# Substitutions in a minibinder against a Selenomonas HAD hydrolase

The target is a HAD hydrolase family protein from Selenomonas.

Target sequence: MFISDVDGTLTDAGMYYDERGNEWKKFNTRDGKGLSFLRAKGIKTMFLTAEDTPIVARRAEKLKVDFVYMGITDKLAFLEAFFAQHPAFSFATTAYIGDDVNDVPAMKRVGISAAPADAMPENTQVADYVCHLPGGRGCVREFCDYLLHSD

Starting binder: GGEESEEEEEEEEEEERESRYRWLKRIYRAYLRKAARATNEEDRRYYRRMARIVLRMIREVLQ

Predicted structure:
């Protein structure tokens, strides 16, 4: 399974609002292509985020992401319960990319983890792979390529 | 007909098996690396255990 955080990983962690209080997010098309390459290889994908917003659900739907979980503040505890209920998946078969401290406990447990180039120091310290590209600028694609093409 | 369909099915299964092998091998190497770099015994023990689990999965794929 491949798991991505959203803000700061698929996005640049910017909060974009207009005068009427509408929220906006900017995603990167190359990340979407990376996820499609994983799906073509039979690798299931998940978005896991502390934010609860229809913007994330809409992006996940467009990309045919297999699992979308929003409003999740304790990501490690969530994944422990998820794997208990989905025995086809486990920490041992999971790749994870995240940029902020709430991802760190999960990143320490999964088989292979990555951090965007501009992730928090705590994330880059524990990541198995530190991306050259920052969040929202293709780091998710970079990690997908690393997983599919490195030996 | 049916012979060609079976050959296509066998090719797809072999591609999935090879893809799963590559995925697990990468994770196995990552757990071994983390075990070697661990700064405390609790983490080192966890990573070694996880590496053994992944190695078993690799052996199952190769059967």
């Amino acid at each position: 399974m491949f798991i991505s955080d959203v803000d700061g990983t698929l996005t640049d962690a910017g909060m974009y609002y207009d005068e009427r209080g509408n929220e906006w997010k900017k995603f990167n098309t190359r990340d979407g292509k990376g996820l499609s390459f994983l799906r073509a290889k039979g690798i299931k994908t998940m978005f896991l985020t502390a934010e609860d917003t229809p913007i994330v659900a809409r992006r996940a739907e467009k990309l045919k992401v297999d699992f979308v979980y929003m409003g999740i503040t304790d990501k490690l505890a969530f994944l422990e319960a998820f794997f208990a209920q989905h025995p086809a998946f486990s920490f041992a078969t999971t790749a994870y990319i995240g940029d902020d401290v709430n991802d760190v406990p999960a990143m320490k447990r999964v088989g292979i983890s990555a951090a965007p180039a501009d992730a928090m120091p705590e994330n880059t310290q524990v990541a198995d792979y530190v991306c050259h590209l920052p969040g929202g600028r293709g780091c998710v694609r970079e990690f997908c390529d690393y997983l599919l093409h490195s030996d | 007909g049916g012979e060609e369909s079976e050959e296509e099915e066998e090719e797809e299964e072999e591609e999935e098996r090879e893809s799963r092998y590559r995925w697990l091998k990468r994770i196995y190497r990552a757990y071994l690396r983390k075990a070697a770099r661990a700064t405390n015994e609790e983490d080192r023990r966890y990573y070694r255990r996880m590496a053994r689990i992944v190695l078993r999965m690799i052996r199952e794929v190769l059967q």

All structures and binding outcomes here are computed predictions, with no experimental measurements behind them.

## Trial 1: S19P/K34H

How would binding shift if the binder took on S19P/K34H?

Result: It would likely weaken sharply, and no reliable pose emerges. K34, in the binder's first helix, forms a salt bridge with target D128 and hydrogen bonds to the backbone of V110 and G111. Histidine is shorter and mostly uncharged, while proline at 19 could disrupt the helix. Either may be responsible.

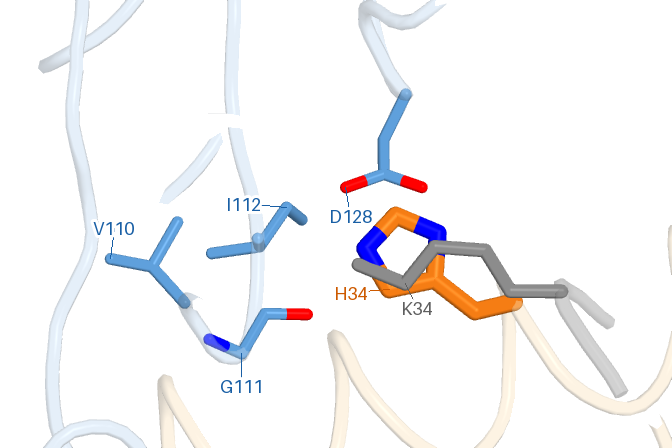
K34H laid onto the earlier pose near target V110, G111 and D128, with the old side chain gray, the new one orange and target residues blue. The close-ups each come from a single predicted structure, whose polar contacts are dashed; the text goes by what most predictions agree on, which may be fewer bonds.

## Trial 2: Y31D/Y47F

Is Y31D/Y47F expected to increase affinity?

Result: No, a decrease is expected. Binder Y31 packs against a target loop and hydrogen bonds to the backbone of F91 and R109 through G111, whereas aspartate only grazes G111. In the second helix, F47 lacks the hydroxyl that bonded to target K108's backbone. Both losses plausibly matter.

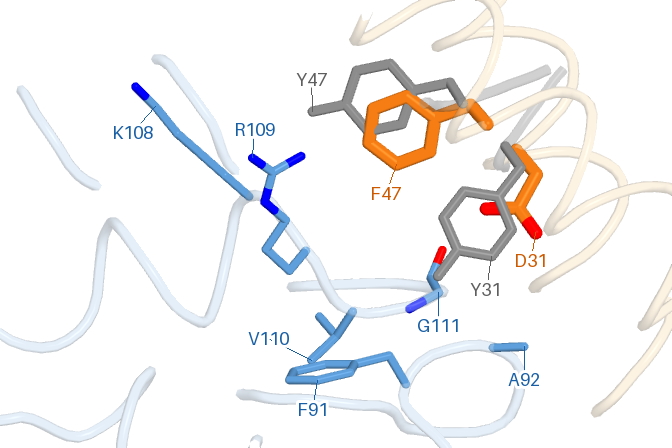
Y31D/Y47F beside target F91, A92 and K108 through G111.

## Trial 3: R26W/K34M

What's the likely effect of R26W/K34M?

Result: Likely a large loss in binding, with no dependable placement. Binder R26 lies against target I112, Y146, L147 and S150, hydrogen bonding to Y146 and S150. Rigid tryptophan may fit poorly there, and methionine cannot replace K34's salt bridge.

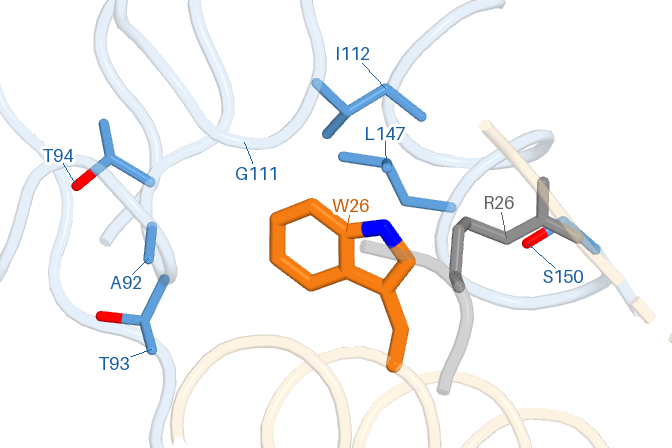
R26W near target T93, I112, L147 and S150.

## Trial 4: R22L/I27V/K34M/Y46R

Does R22L/I27V/K34M/Y46R tend to improve or spoil binding?

Result: It is predicted to spoil it badly, leaving the pose uncertain. Binder R22 has no stable contact to lose, but valine shortens I27, which packs on target A92, T93, G111 and I112. Position 34 again loses its charge, and arginine at 46 might repel target R109, which Y46 rests against.

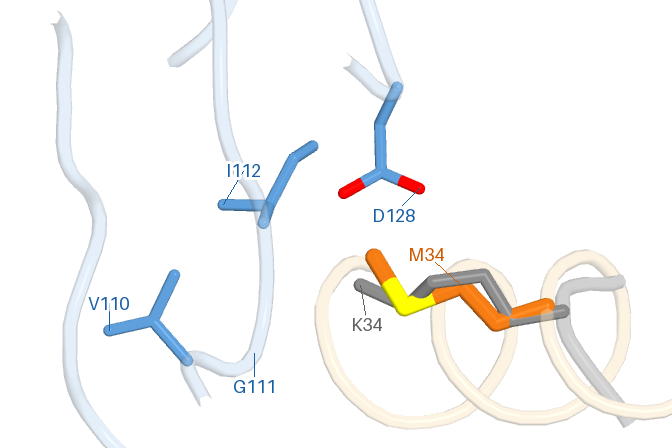
K34M laid onto the earlier pose near target V110, G111 and D128.

## Trial 5: A30E/K34Y

How does A30E/K34Y rate as a modification?

Result: Very harmful, most likely, and the model cannot settle on a pose. Binder A30 sits against target I112, a poor neighbor for a larger, charged glutamate. Every variant so far that removes K34's charge fares badly, though each carries other substitutions.

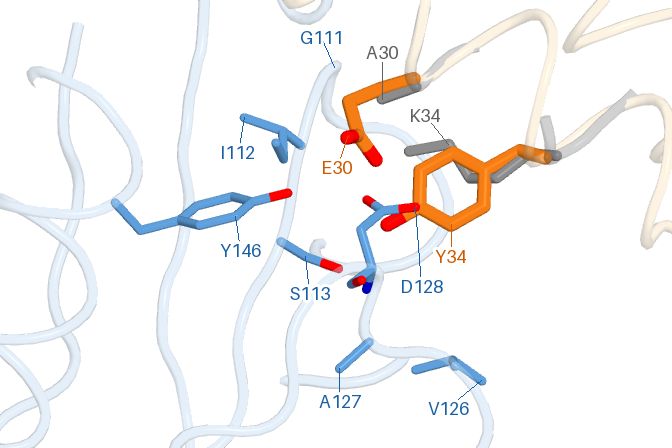
A30E/K34Y laid onto the earlier pose near target I112, D128 and Y146.

## Trial 6: R26Q/Y47W

Is R26Q/Y47W better, worse or a tie?

Result: Predicted to be far worse, without a trustworthy pose. Glutamine has less reach than R26 toward target Y146 and S150, and tryptophan removes the hydroxyl that meets target K108. Keeping K34 is evidently not enough.

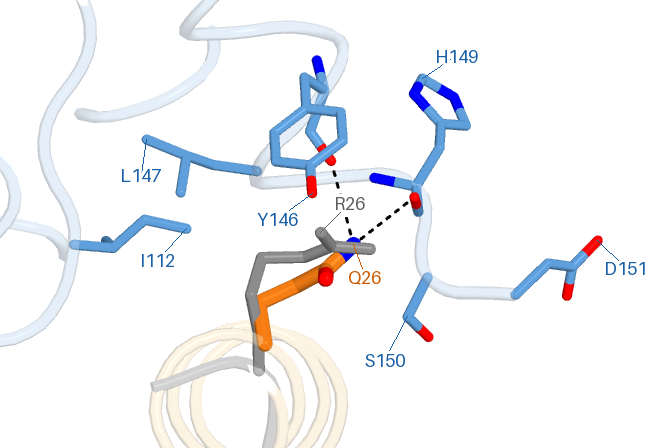
R26Q near target Y146, L147, S150 and D151.

## Trial 7: E16K/S19A/W23I/K34R

How would binding shift with E16K/S19A/W23I/K34R?

Result: It would probably strengthen, and this becomes the running best. Binder R34 keeps the salt bridge to target D128 and the backbone bonds to V110 and G111, and adds one to K108. Arginine's broad, hydrogen-rich tip suits such a cluster of oxygens.

Binder K16 and A19 now pack on target K41, which also gains a salt bridge from binder E15. I23 retains tryptophan's packing on target I43 and L147 but gives up T93 and A95. No single substitution can claim the gain.

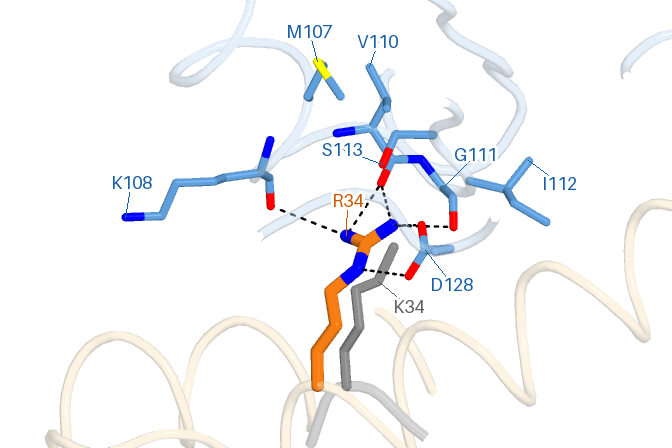
K34R beside target K108, V110, G111 and D128.

## Trial 8: R26H/I27M

Is R26H/I27M expected to raise affinity?

Result: Yes, an increase is expected, and both substitutions join the running best. Binder H26 gives up arginine's salt bridge to target D151, but keeps backbone bonds to Y146 and H149 and picks up I112. M27 trades target A92 for T94 and A95, suggesting that its flexible chain reaches farther along the strand. Binder A30, M50 and V54 also regain packing.

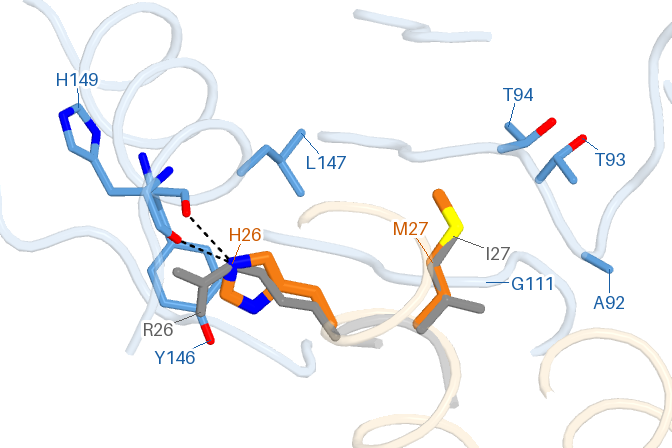
R26H/I27M among target T93, T94, G111, Y146, L147 and H149.

## Trial 9: R22M/L24Y/H26V/R34A

What effect is R22M/L24Y/H26V/R34A likely to have?

Result: Likely a loss in binding. Alanine at 34 abandons target D128 and the loop backbone, and valine at 26 loses the hydrogen bonds to target Y146 and H149. Binder R29's salt bridge to target D151 also disappears. New packing by M22 on target H149 and Y24 on T93 apparently cannot compensate.

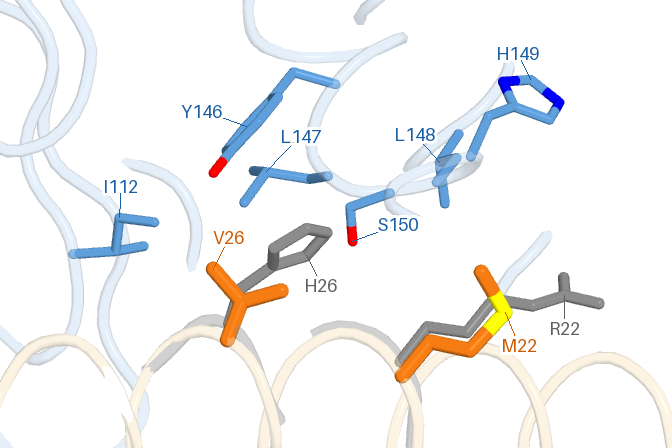
H26V and R22M near target I112, Y146 and H149.

## Trial 10: A19M/R29E

Would A19M/R29E help or hurt binding?

Result: It is predicted to hurt. Binder M19 adds contact with target L148, but reversing the charge at 29 removes the salt bridge to D151 and could repel it. Binder H26 and A30 also lose contacts, hinting at a slight shift of the helix.

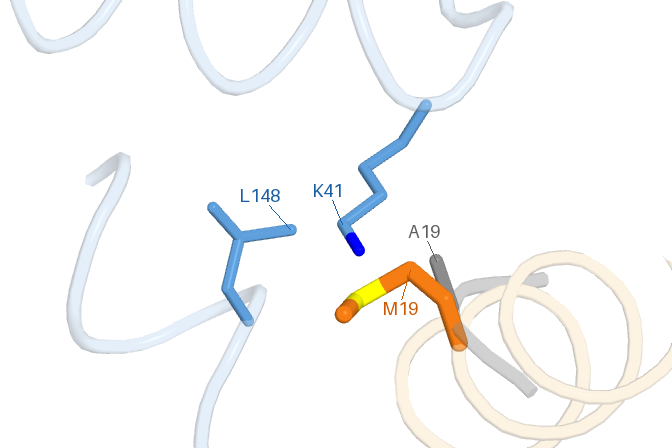
A19M beside target K41 and L148.

## Trial 11: R22Q/A30K/Y31F/V54I

How should R22Q/A30K/Y31F/V54I be rated?

Result: Strongly harmful, most likely. Binder F31 loses tyrosine's backbone bonds to target R109, V110 and G111, retaining only packing on G111. K30 gains backbone bonds and a salt bridge to target D128, but may compete with R34, which loses its bond to K108. Q22 touches target S150 and I54 stays on A92. The missing hydroxyl is a plausible cause, though not an isolated one.

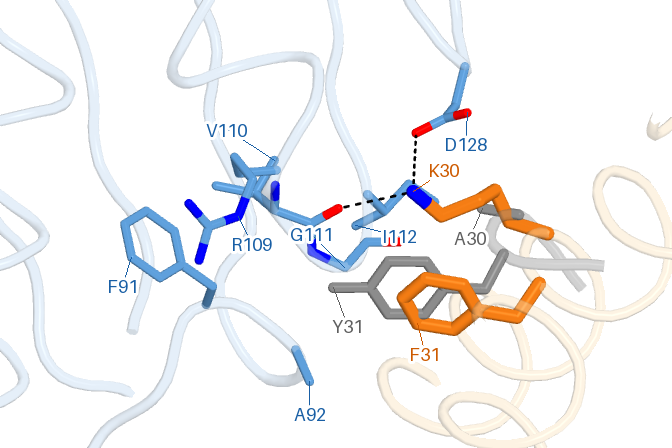
Y31F and A30K near target R109, V110, G111 and D128.

## Trial 12: L24K/H26R/M27L/V54I

Which tag fits L24K/H26R/M27L/V54I: better, worse or tie?

Result: Much worse by prediction, with no credible pose. Arginine served at 26 earlier, so it is an unlikely sole cause. Branched leucine may fit less well than M27 against target T93 through A95, and K24 adds charge near T93. The contacts cannot settle this.

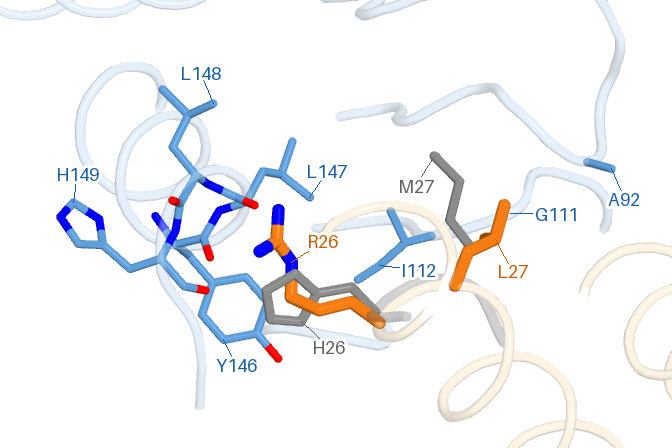
M27L and H26R laid onto the earlier pose near target G111, I112, Y146 and L147.

## Trial 13: E15F/M27S/R34D/Y46W

How would binding respond to E15F/M27S/R34D/Y46W?

Result: It would likely weaken greatly, and the binder moves to a different pose. The substitutions remove salt bridges to target K41 and D128 and shrink the central hydrophobic side chain at 27. Aspartate at 34 would probably repel D128. Binder W46 now meets target R30, L133, R141 and D145, far from its former partner R109.

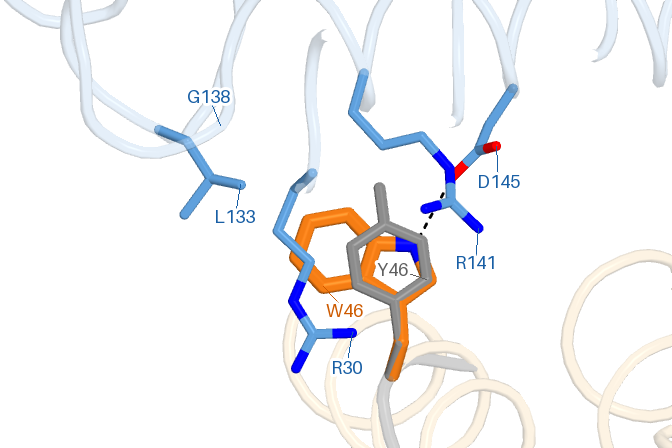
Y46W near target R30, L133, R141 and D145, with the old binder laid onto the new pose.

## Trial 14: K16R/E18R

Should K16R/E18R increase affinity?

Result: No, no real change is expected, so the running best stays. Binder R16 still packs on target K41, though no longer on G42, and position 18 has no lasting contact either way. This edge of the interface seems tolerant.

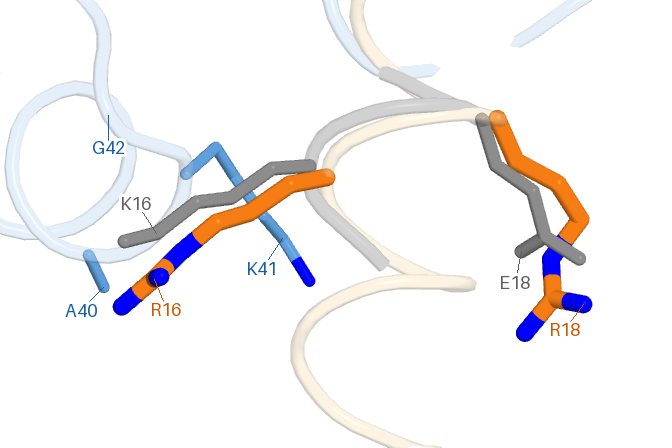
K16R/E18R near target A40, K41 and G42.

## Trial 15: R22I/M27Y

What's the likely outcome of R22I/M27Y?

Result: Likely no real change in binding, and neither substitution is kept. Binder Y27 covers methionine's patch, adding target A92 and a bond to T93's backbone, while I22 packs on H149. The site evidently accommodates a ring, but the contacts don't explain why these additions bring no gain.

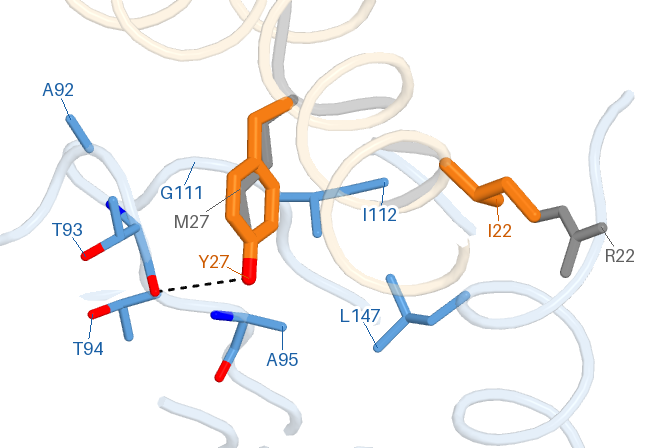
M27Y and R22I near target A92 through A95, I112 and L147.

## Trial 16: I23L/H26N

Does I23L/H26N improve binding or spoil it?

Result: It is predicted to do neither, and the running best stands. Binder L23 packs on target I43 and L147 just as isoleucine does. N26 only brushes its neighbors and R29 loses its salt bridge, but binder R22 now engages target L148 and S150, perhaps offsetting those losses.

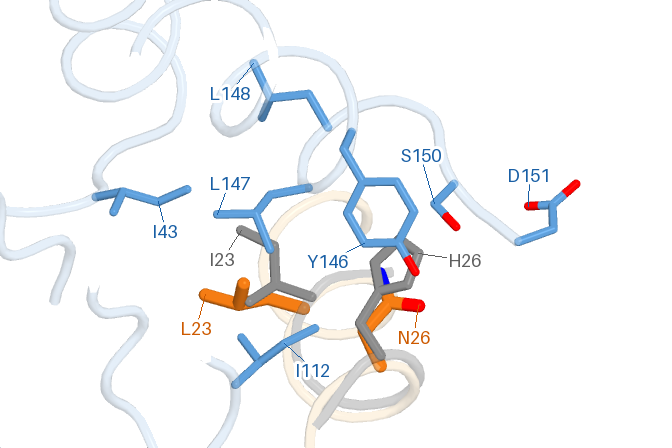
H26N and I23L near target I43, Y146, L147 and S150.

## Trial 17: K16M/I23R/Y46E/I53A

How does K16M/I23R/Y46E/I53A rate?

Result: Severely harmful, most likely, with no convincing pose. Arginine at 23 would put charge against hydrophobic target I43 and L147. Glutamate at 46 could attract target R109 but sacrifices tyrosine's ring and hydroxyl. Binder positions 16 and 53 are more peripheral, so seem less likely causes.

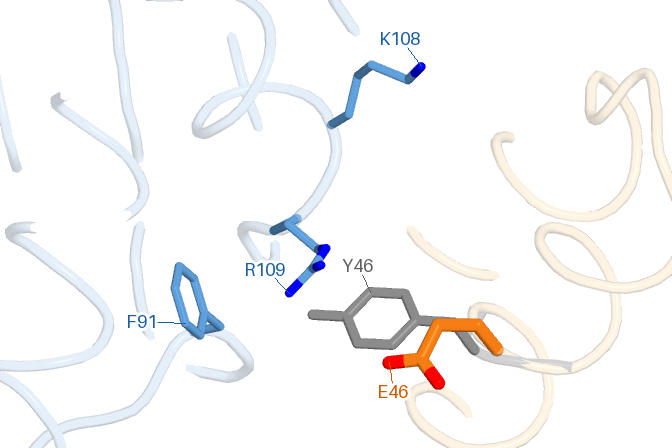
Y46E laid onto the earlier pose near target F91, K108 and R109.

## What this target wants

The best design overall comes from trial 8 and carries E16K/S19A/W23I/R26H/I27M/K34R. Its interface is confidently modelled, and it is predicted to bind better than the start.

Final binder: GGEESEEEEEEEEEEKREARYRILKHMYRAYLRRAARATNEEDRRYYRRMARIVLRMIREVLQ

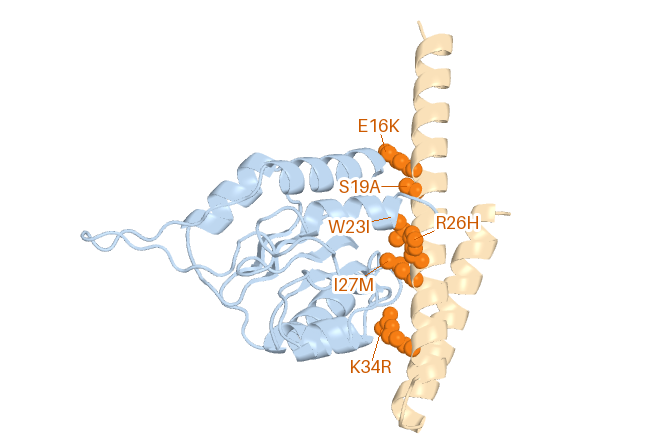
The final complex, with the target pale blue, the binder pale orange and side chains that differ from the start as orange spheres.

Since substitutions always come in groups, preferences at single positions are inferences. The predictions favor a long, positive side chain at binder position 34, reaching target D128 and the nearby backbone. They also favor tyrosines at 31, 46 and 47, whose hydroxyls meet the backbone from target K108 to G111.

Hydrophobic packing supports these bonds: isoleucine or leucine at binder 23 against target I43 and L147, methionine or tyrosine at 27 over T93 through A95, and a small alanine at 30 against I112. Binder M50, V54 and M57 cover target F91 through T93. Histidine suits binder 26, though asparagine is tolerated alongside I23L. At the edges, binder E15 and R29 pair with target K41 and D151.

The predictions argue against removing the positive charge at 34, losing the tyrosine hydroxyls, shrinking 27, placing charge at 23 or 30, and making 29 acidic.